Design review: a nanobody against a cyanobacterial cold-shock DNA-binding domain protein

The target was a cold-shock DNA-binding domain protein from Cyanobacteriota, possibly represented here by a single domain. The site lay mainly along its strands, on a surface mixing acidic and basic side chains. The binder was a 123-residue nanobody, numbered sequentially along the chain.

Target sequence: MELPLEITYRNLTKNETIDSLVREQVEKLEKVCDHINSCRVAVEKEHENPETGSPYRVRIDLTVKRGHEIAVDKNSGKNRQYEALQPLIKDAFKAARRQLLELTERQRNEVKQH

Starting nanobody: QVQLVESGGGLVQAGGSLRLSCAASGRTFSDYAMGWFRQAPGKERESVAAISRNFSITHYADSVKGRFTISRDNSKNTVYLQMNSLKPEDTAVYYCAAGDFTASLRLSDYDYWGQGTQVTVSS

Here is the predicted structure of the unmutated complex.
Amino acid sequence: MELPLEITYRNLTKNETIDSLVREQVEKLEKVCDHINSCRVAVEKEHENPETGSPYRVRIDLTVKRGHEIAVDKNSGKNRQYEALQPLIKDAFKAARRQLLELTERQRNEVKQH
Amino acid sequence: QVQLVESGGGLVQAGGSLRLSCAASGRTFSDYAMGWFRQAPGKERESVAAISRNFSITHYADSVKGRFTISRDNSKNTVYLQMNSLKPEDTAVYYCAAGDFTASLRLSDYDYWGQGTQVTVSS
């Protein structure tokens, strides 16, 4: 993996299984687009909110060519019964992939208009 | 460690404009997302606007959309809030904040805060 990747854990201990999952998801993003300049991922345990019930949040920040940034911010506020951080991570990267593909399509359209 | 100093507040009549500035010092300014927040007397601090480190993402509270514009100048280590069409409801102390991830309207995402500048909008 040649993409600069920073993974931050906030209010929870680094876990090798979670770390490996994040890295695997980043590799999948690299296969979709070779114009990603950097990726930062934050995996967080938030202060518990009685209304949402979920302690986890996943944030992804991608920098892309021409100064663009893609940001994803997912928490598990709607599903209080899940226990695994892994589905939340996968959902966050799915959203990142969708936004990355949308951005790439826009950039190709800008080039056509020149 | 980042230090933030707001300026540009004051007294203005309704319908008027002000431009707030926030000067940053310390670590590399370009690594931070920046936000503006405000707090009226007796109320909780609320979000106003946020801008990502590379300018491409901005967020605004619904109450200020179309009237306020956040911008930044990384060469001057400064973030701005242009406030147009001001209303008495905009009266508050305005705070600049910096966070080490992307732009957000959540107070808990910001680690560094300025001391605030007073904006008063008269009827």

At the start, the binder's CDR2 loop gathered around target E69 and reached D61. Its CDR3 loop lay against target R40 to A42 and R59 to D61, forming salt bridges with R10, E46, R57 and R59. All structures and binding outcomes here were computed, not measured. Each variant was built on and compared with the best design so far, called the parent sequence.

1. The thing to know about F101I with D109Y, both in CDR3, is that the pair was predicted to weaken the interaction. Binder F101 had rested on target R40 to A42 and R59 to D61, while binder D109 formed salt bridges with target R57 and R59. The variant could not be placed reliably. Losing either the broad ring or the negative charge might have been responsible, and neither change was kept.

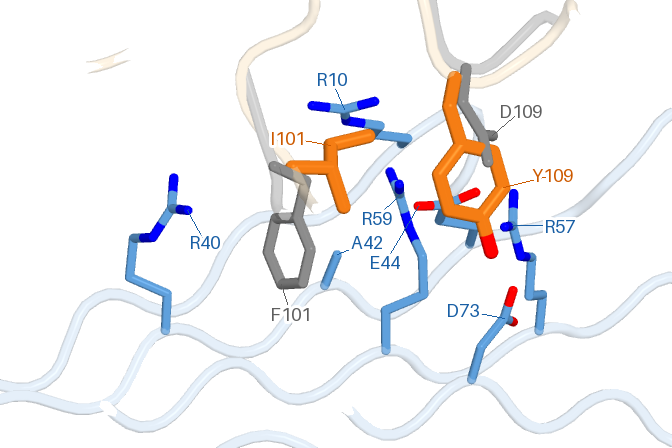
F101I and D109Y overlaid on the parent's pose near target R40, A42, R57 and R59, with old side chains gray, new ones orange and target residues blue. Dashes in these pictures mark polar contacts in a single prediction; the discussion ignores those that don't recur across predictions.

2. D109E, set against the parent sequence, underperformed it in predicted binding and was dropped. Glutamate preserved the charge that had paired with target R57 and R59, yet no dependable pose emerged. Its extra methylene may have put the carboxylate out of position, suggesting that reach mattered along with charge.

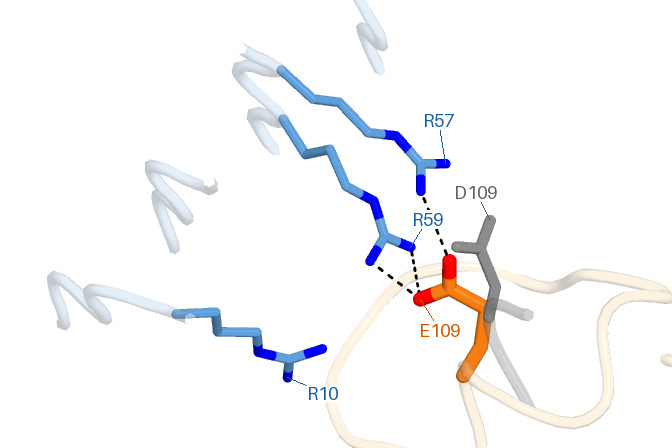
D109E beside target R10, R57 and R59.

3. Relative to the parent sequence, S52K in CDR2 with T102Y in CDR3 seemed to disfavor the modelled complex. Both original residues had hydrogen-bonded to target E69, and T102 also leaned on target A71. The new pose was uncertain. Two much larger side chains may have crowded the interface, though their effects could not be separated, and the pair was discarded.

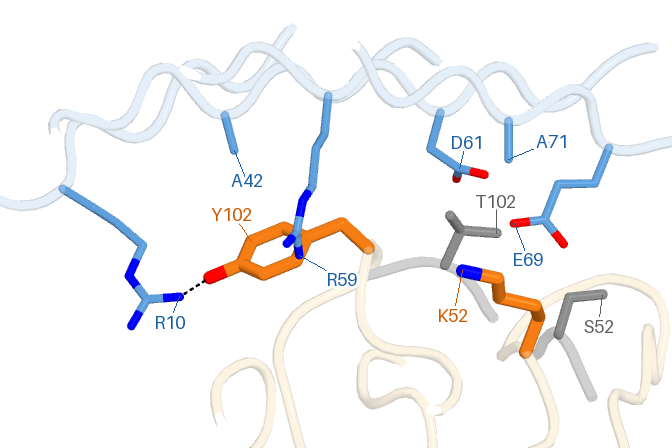
S52K and T102Y near target R59, D61, E69 and A71.

4. The CDR2 change S56T was predicted to be about neutral for affinity. Serine had hydrogen-bonded to the backbone of target E69, whereas threonine only grazed G67 and E69. Binder T102 also lost its bond to E69, while the backbone of binder N54 gained one, perhaps in compensation. The parent sequence stayed.

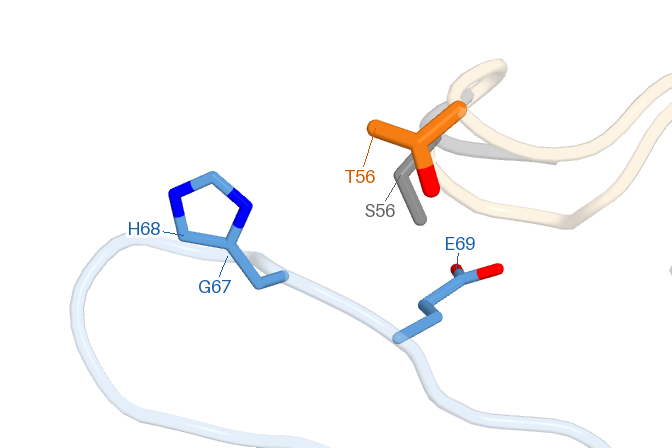
S56T beside target G67, H68 and E69.

5. The computed verdict on D100R, in CDR3, was improved binding. The aspartate's salt bridge with target R10 gave way to one between the arginine and target E6. The backbone bond to target R40 survived despite the nearby like charge, and binder D31 gained a salt bridge and a backbone bond to R40. These gains apparently outweighed some lost contact with target E69 and I60. D100R was carried forward.

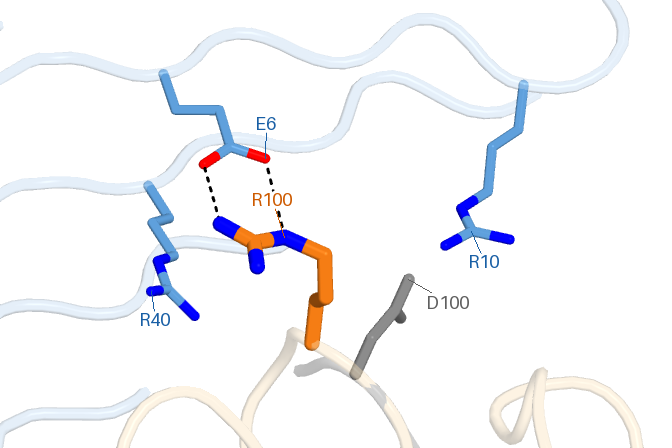
D100R among target E6, R10 and R40.

6. D31W, in CDR1, weakened the predicted interaction. Binder D31 had held target R40 through both its backbone and its charge, and with tryptophan there was no trustworthy pose. The large indole may have fitted poorly so close to the target, although this variant could not distinguish added bulk from lost charge. It was set aside.

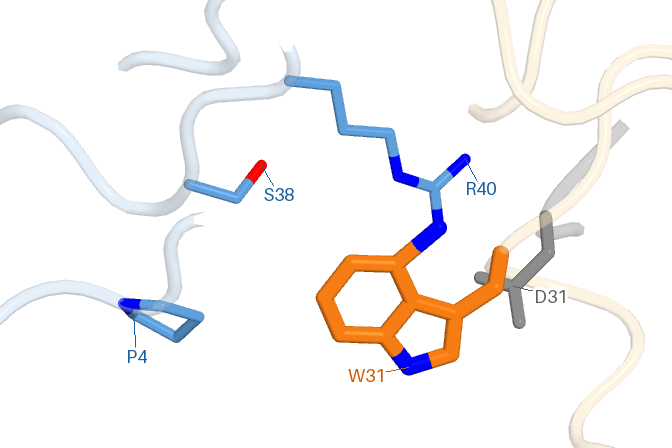
D31W near target P4, S38 and R40.

7. The CDR2 pair R53K and S56L fell far below the parent sequence in predicted binding. Binder R53 had lain against target R40 and formed a salt bridge with target D61, while S56 hydrogen-bonded to target E69. Lysine retained the charge but lacked arginine's flat guanidinium group, and leucine had no hydroxyl. Either could have mattered, but the pose was too uncertain to tell. Neither was kept.

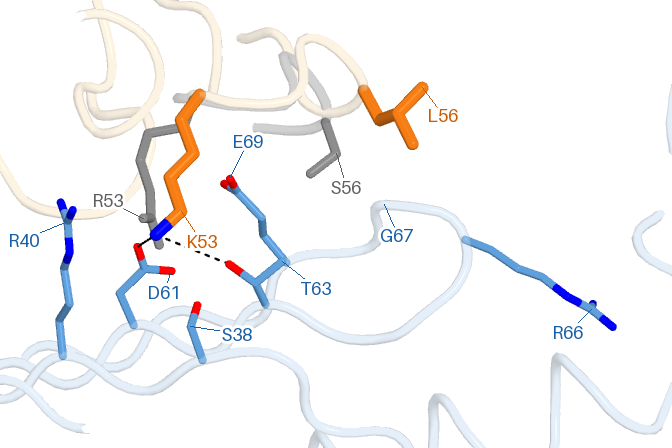
R53K and S56L near target R40, D61, G67 and E69.

8. Compared with the parent sequence, R53H with S56K appeared to strongly disfavor the modelled complex. The same contacts with target R40, D61 and E69 were at stake, and no reliable placement was found. Histidine, shorter and mostly uncharged, would be a poor partner for D61. Lysine might in principle have paired with E69, but this combination showed no benefit and was dropped.

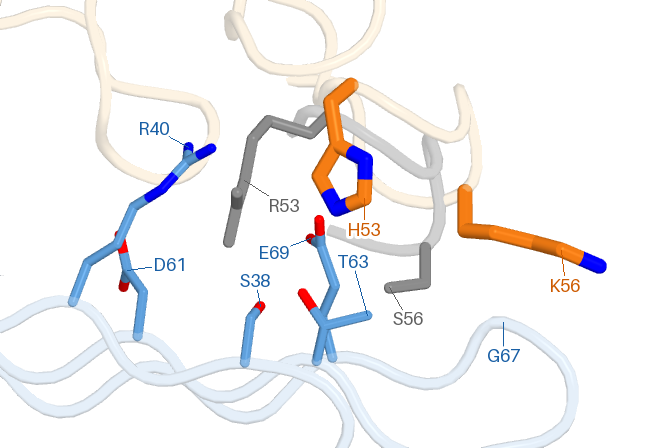
R53H and S56K near target R40, D61 and E69.

9. R53T with T102D was predicted to reduce affinity sharply. Threonine was too short, and uncharged, to reproduce the salt bridge from binder R53 to target D61. Aspartate replaced a residue resting on target A71 and may have brought a negative charge too near target D61 and E69. With two changes and no convincing pose, the cause remained open, and the parent sequence stood.

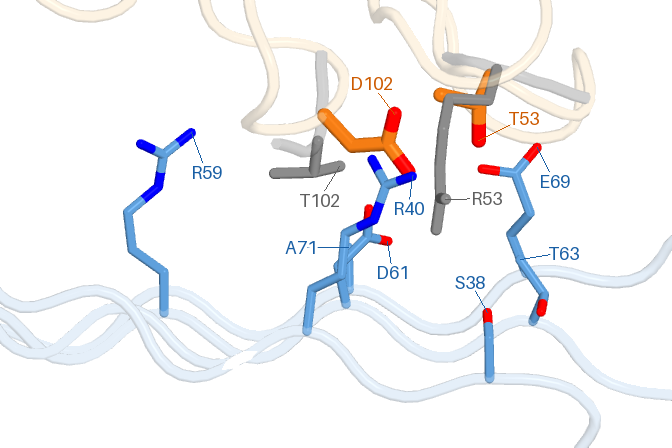
R53T and T102D overlaid on the parent's pose near target R40, D61, E69 and A71.

10. For T102S, the computed verdict was stronger binding. Threonine had rested against target A71, whereas serine only brushed R59, D61 and A71. The gains appeared elsewhere: the backbone of binder S56 bonded to target E69, and binder D109 settled against target R59. Removing the branching methyl may have let the loops seat better. T102S joined the parent sequence.

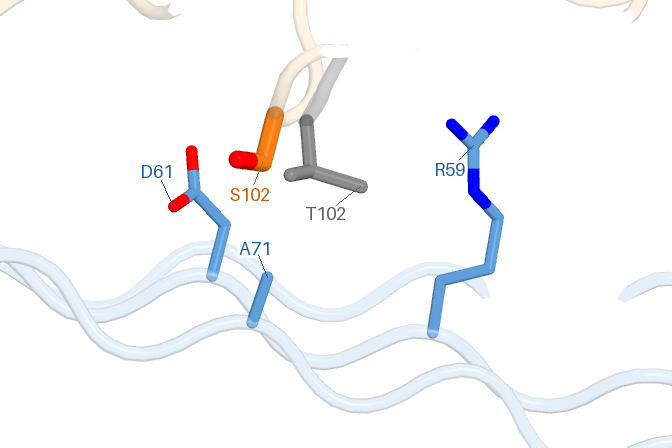
T102S beside target R59, D61 and A71.

11. F55G, in CDR2, left the predicted interaction essentially alone. Phenylalanine and glycine both made only glancing contact with target E69, so the ring evidently contributed little. The backbone bond from binder S56 to E69 disappeared without an apparent penalty. The parent sequence was retained.

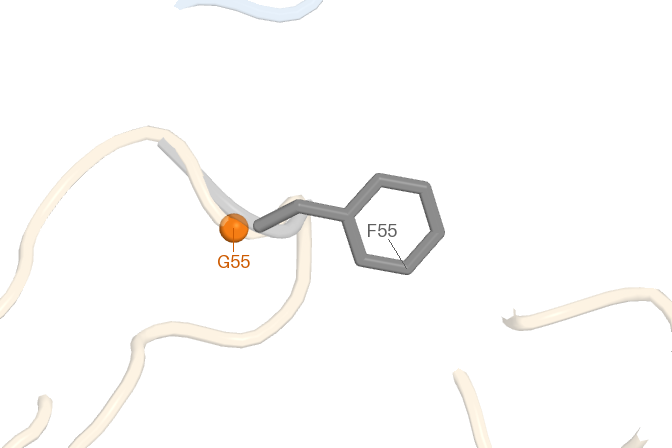
F55G, with no target residue close enough to be drawn.

12. D31A with F101M outperformed the parent sequence in predicted binding. Binder A31 gave up the salt bridge with target R40 but kept the backbone bond, so that charge was dispensable in this combination. Binder M101 covered target R40 to A42 and R59 as phenylalanine had, and touched I60 in place of D61. A flexible hydrophobic chain may have suited this surface, but neither change was tested alone. Both were carried forward.

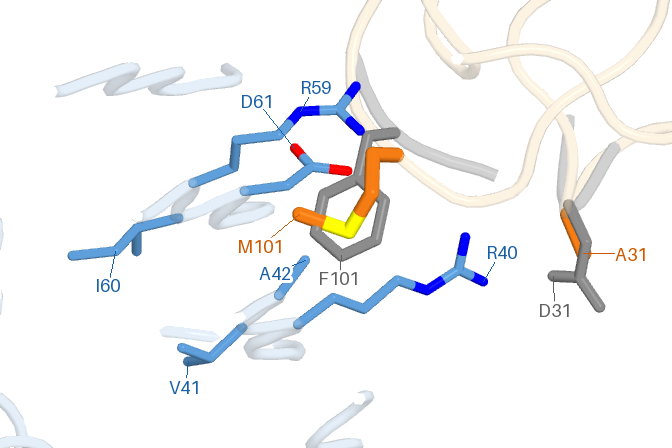
D31A and F101M with target R40 to A42 and R59 to D61.

13. Relative to the parent sequence, the CDR2 pair N54Q and F55G seemed to favor the modelled complex. Binder Q54 kept asparagine's contacts with target E69 and reached further, to T63 and G67, while the backbone of G55 now bonded to E69. Binder S102 also settled on target A71, and the backbone of binder S108 bonded to target R10. Since F55G had been neutral on an earlier parent, the gain probably came from glutamine, alone or helped by glycine's flexibility. Both changes were kept.

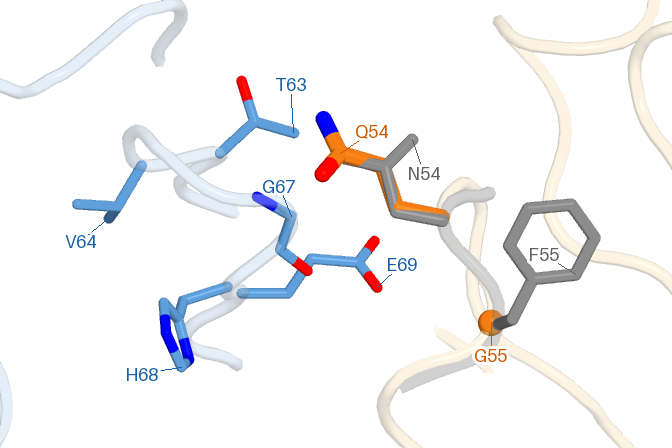
N54Q and F55G beside target T63, V64, G67, H68 and E69.

14. R53P was predicted to reduce affinity. Binder R53 had bonded to target S38, lain against R40, paired with D61 and bonded to E69 through its backbone. Proline, lacking both the long charged side chain and a backbone NH, merely skimmed E69, and binder Q54 came away from target T63 and G67. New contacts from binder M101 and S102 to target D61 evidently did not compensate, so arginine stayed.

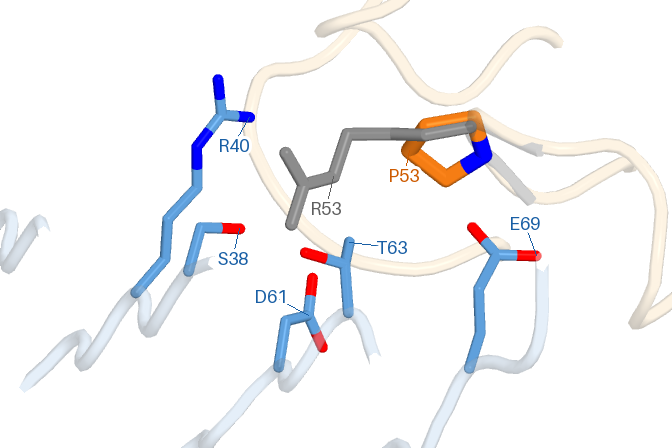
R53P near target S38, R40, D61, T63 and E69.

15. The computed verdict on S102Q was roughly unchanged binding. Serine had bonded through its backbone to target R59 and rested on D61 and A71. Glutamine lay against R59 and A71 and bonded to the backbone of target V72, while binder Q54, G55 and D109 each gave up some contact. The trade seemed even, showing that a longer neutral side chain could be accommodated here. Serine was retained.

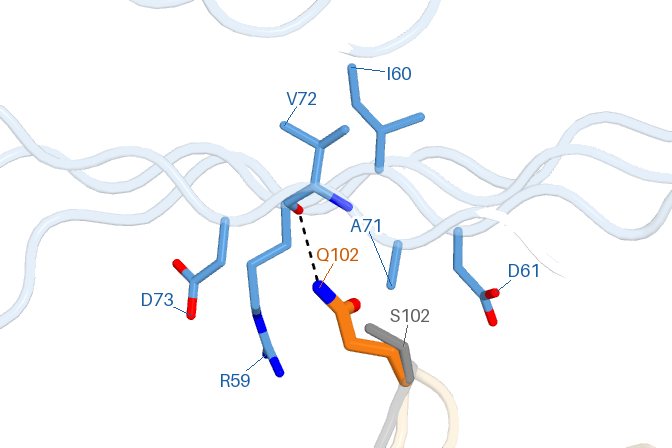
S102Q beside target R59, D61, A71 and V72.

16. M101R with D109R greatly weakened the predicted interaction. Binder M101 had sat between target R40 and R59, and binder D109 had paired with target R57 and R59. The variant had no credible pose. Both changes put positive charge beside target arginines, making repulsion a likely explanation, though their shares were unknown. They were discarded.

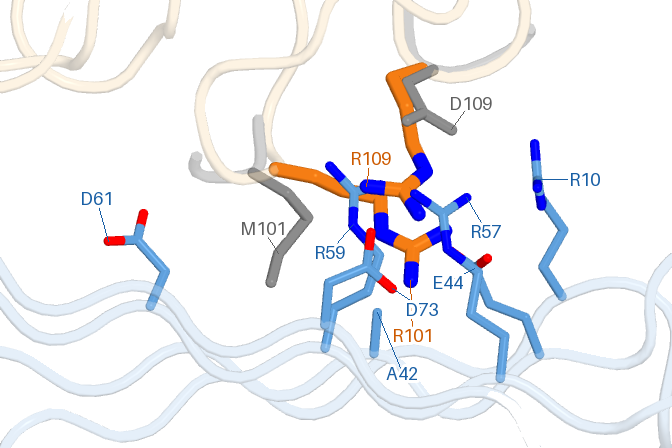
M101R and D109R overlaid on the parent's pose near target A42, E44, R57 and R59.

17. D109H, against the parent sequence, underperformed by a wide margin in predicted binding. Histidine still touched and hydrogen-bonded to target R59, but the salt bridges with R57 and R59 were gone, and binder S102 lifted off target A71. Relief from the like charge of target E44 apparently counted for much less than those salt bridges. The change was not kept.

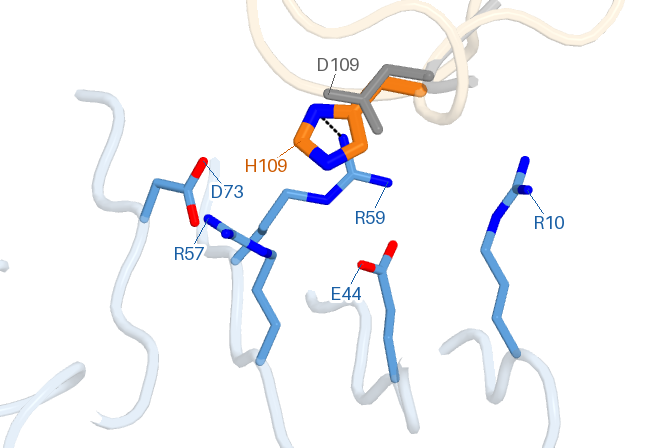
D109H near target E44, R57 and R59.

The best design overall was variant 13, carrying D31A, N54Q, F55G, D100R, F101M and T102S. Its predicted binding was far better than that of the starting nanobody, although its modelled interface was only moderately confident.

Final nanobody: QVQLVESGGGLVQAGGSLRLSCAASGRTFSAYAMGWFRQAPGKERESVAAISRQGSITHYADSVKGRFTISRDNSKNTVYLQMNSLKPEDTAVYYCAAGRMSASLRLSDYDYWGQGTQVTVSS

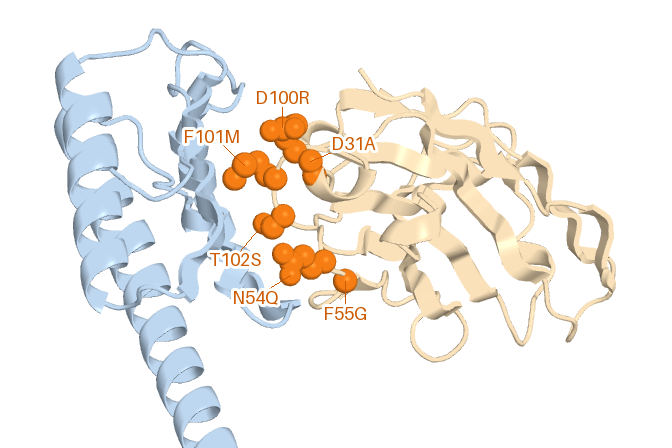
The final complex, with the target pale blue, the binder pale orange and side chains that differ from the start shown as orange spheres.

The predictions favored a binder that met this target's charges with well-placed partners. They supported aspartate at binder 109 for target R57 and R59, and arginine at binder 53 for target D61, since every variant replacing either fared worse. Arginine at binder 100, reaching target E6, was preferred to aspartate. Binder R106 paired with target E46 in both the starting and final designs, but was never varied.

Between those charges, the predictions favored hydrophobic methionine at binder 101, over target R40 to A42, R59 and I60, together with alanine at 31, whose backbone bonded to R40. Binder 102 did best with a neutral, polar side chain without threonine's branch, either serine or glutamine. Around target E69, the preferred CDR2 combined serines at 52 and 56 with Q54 and G55, making much use of backbone hydrogen bonds.

The predictions argued against tryptophan at binder 31, proline at 53, and even the conservative glutamate at 109. On the weaker evidence of paired changes, they also discouraged lysine at 52, leucine or lysine at 56, tyrosine or aspartate at 102, and isoleucine or arginine at 101.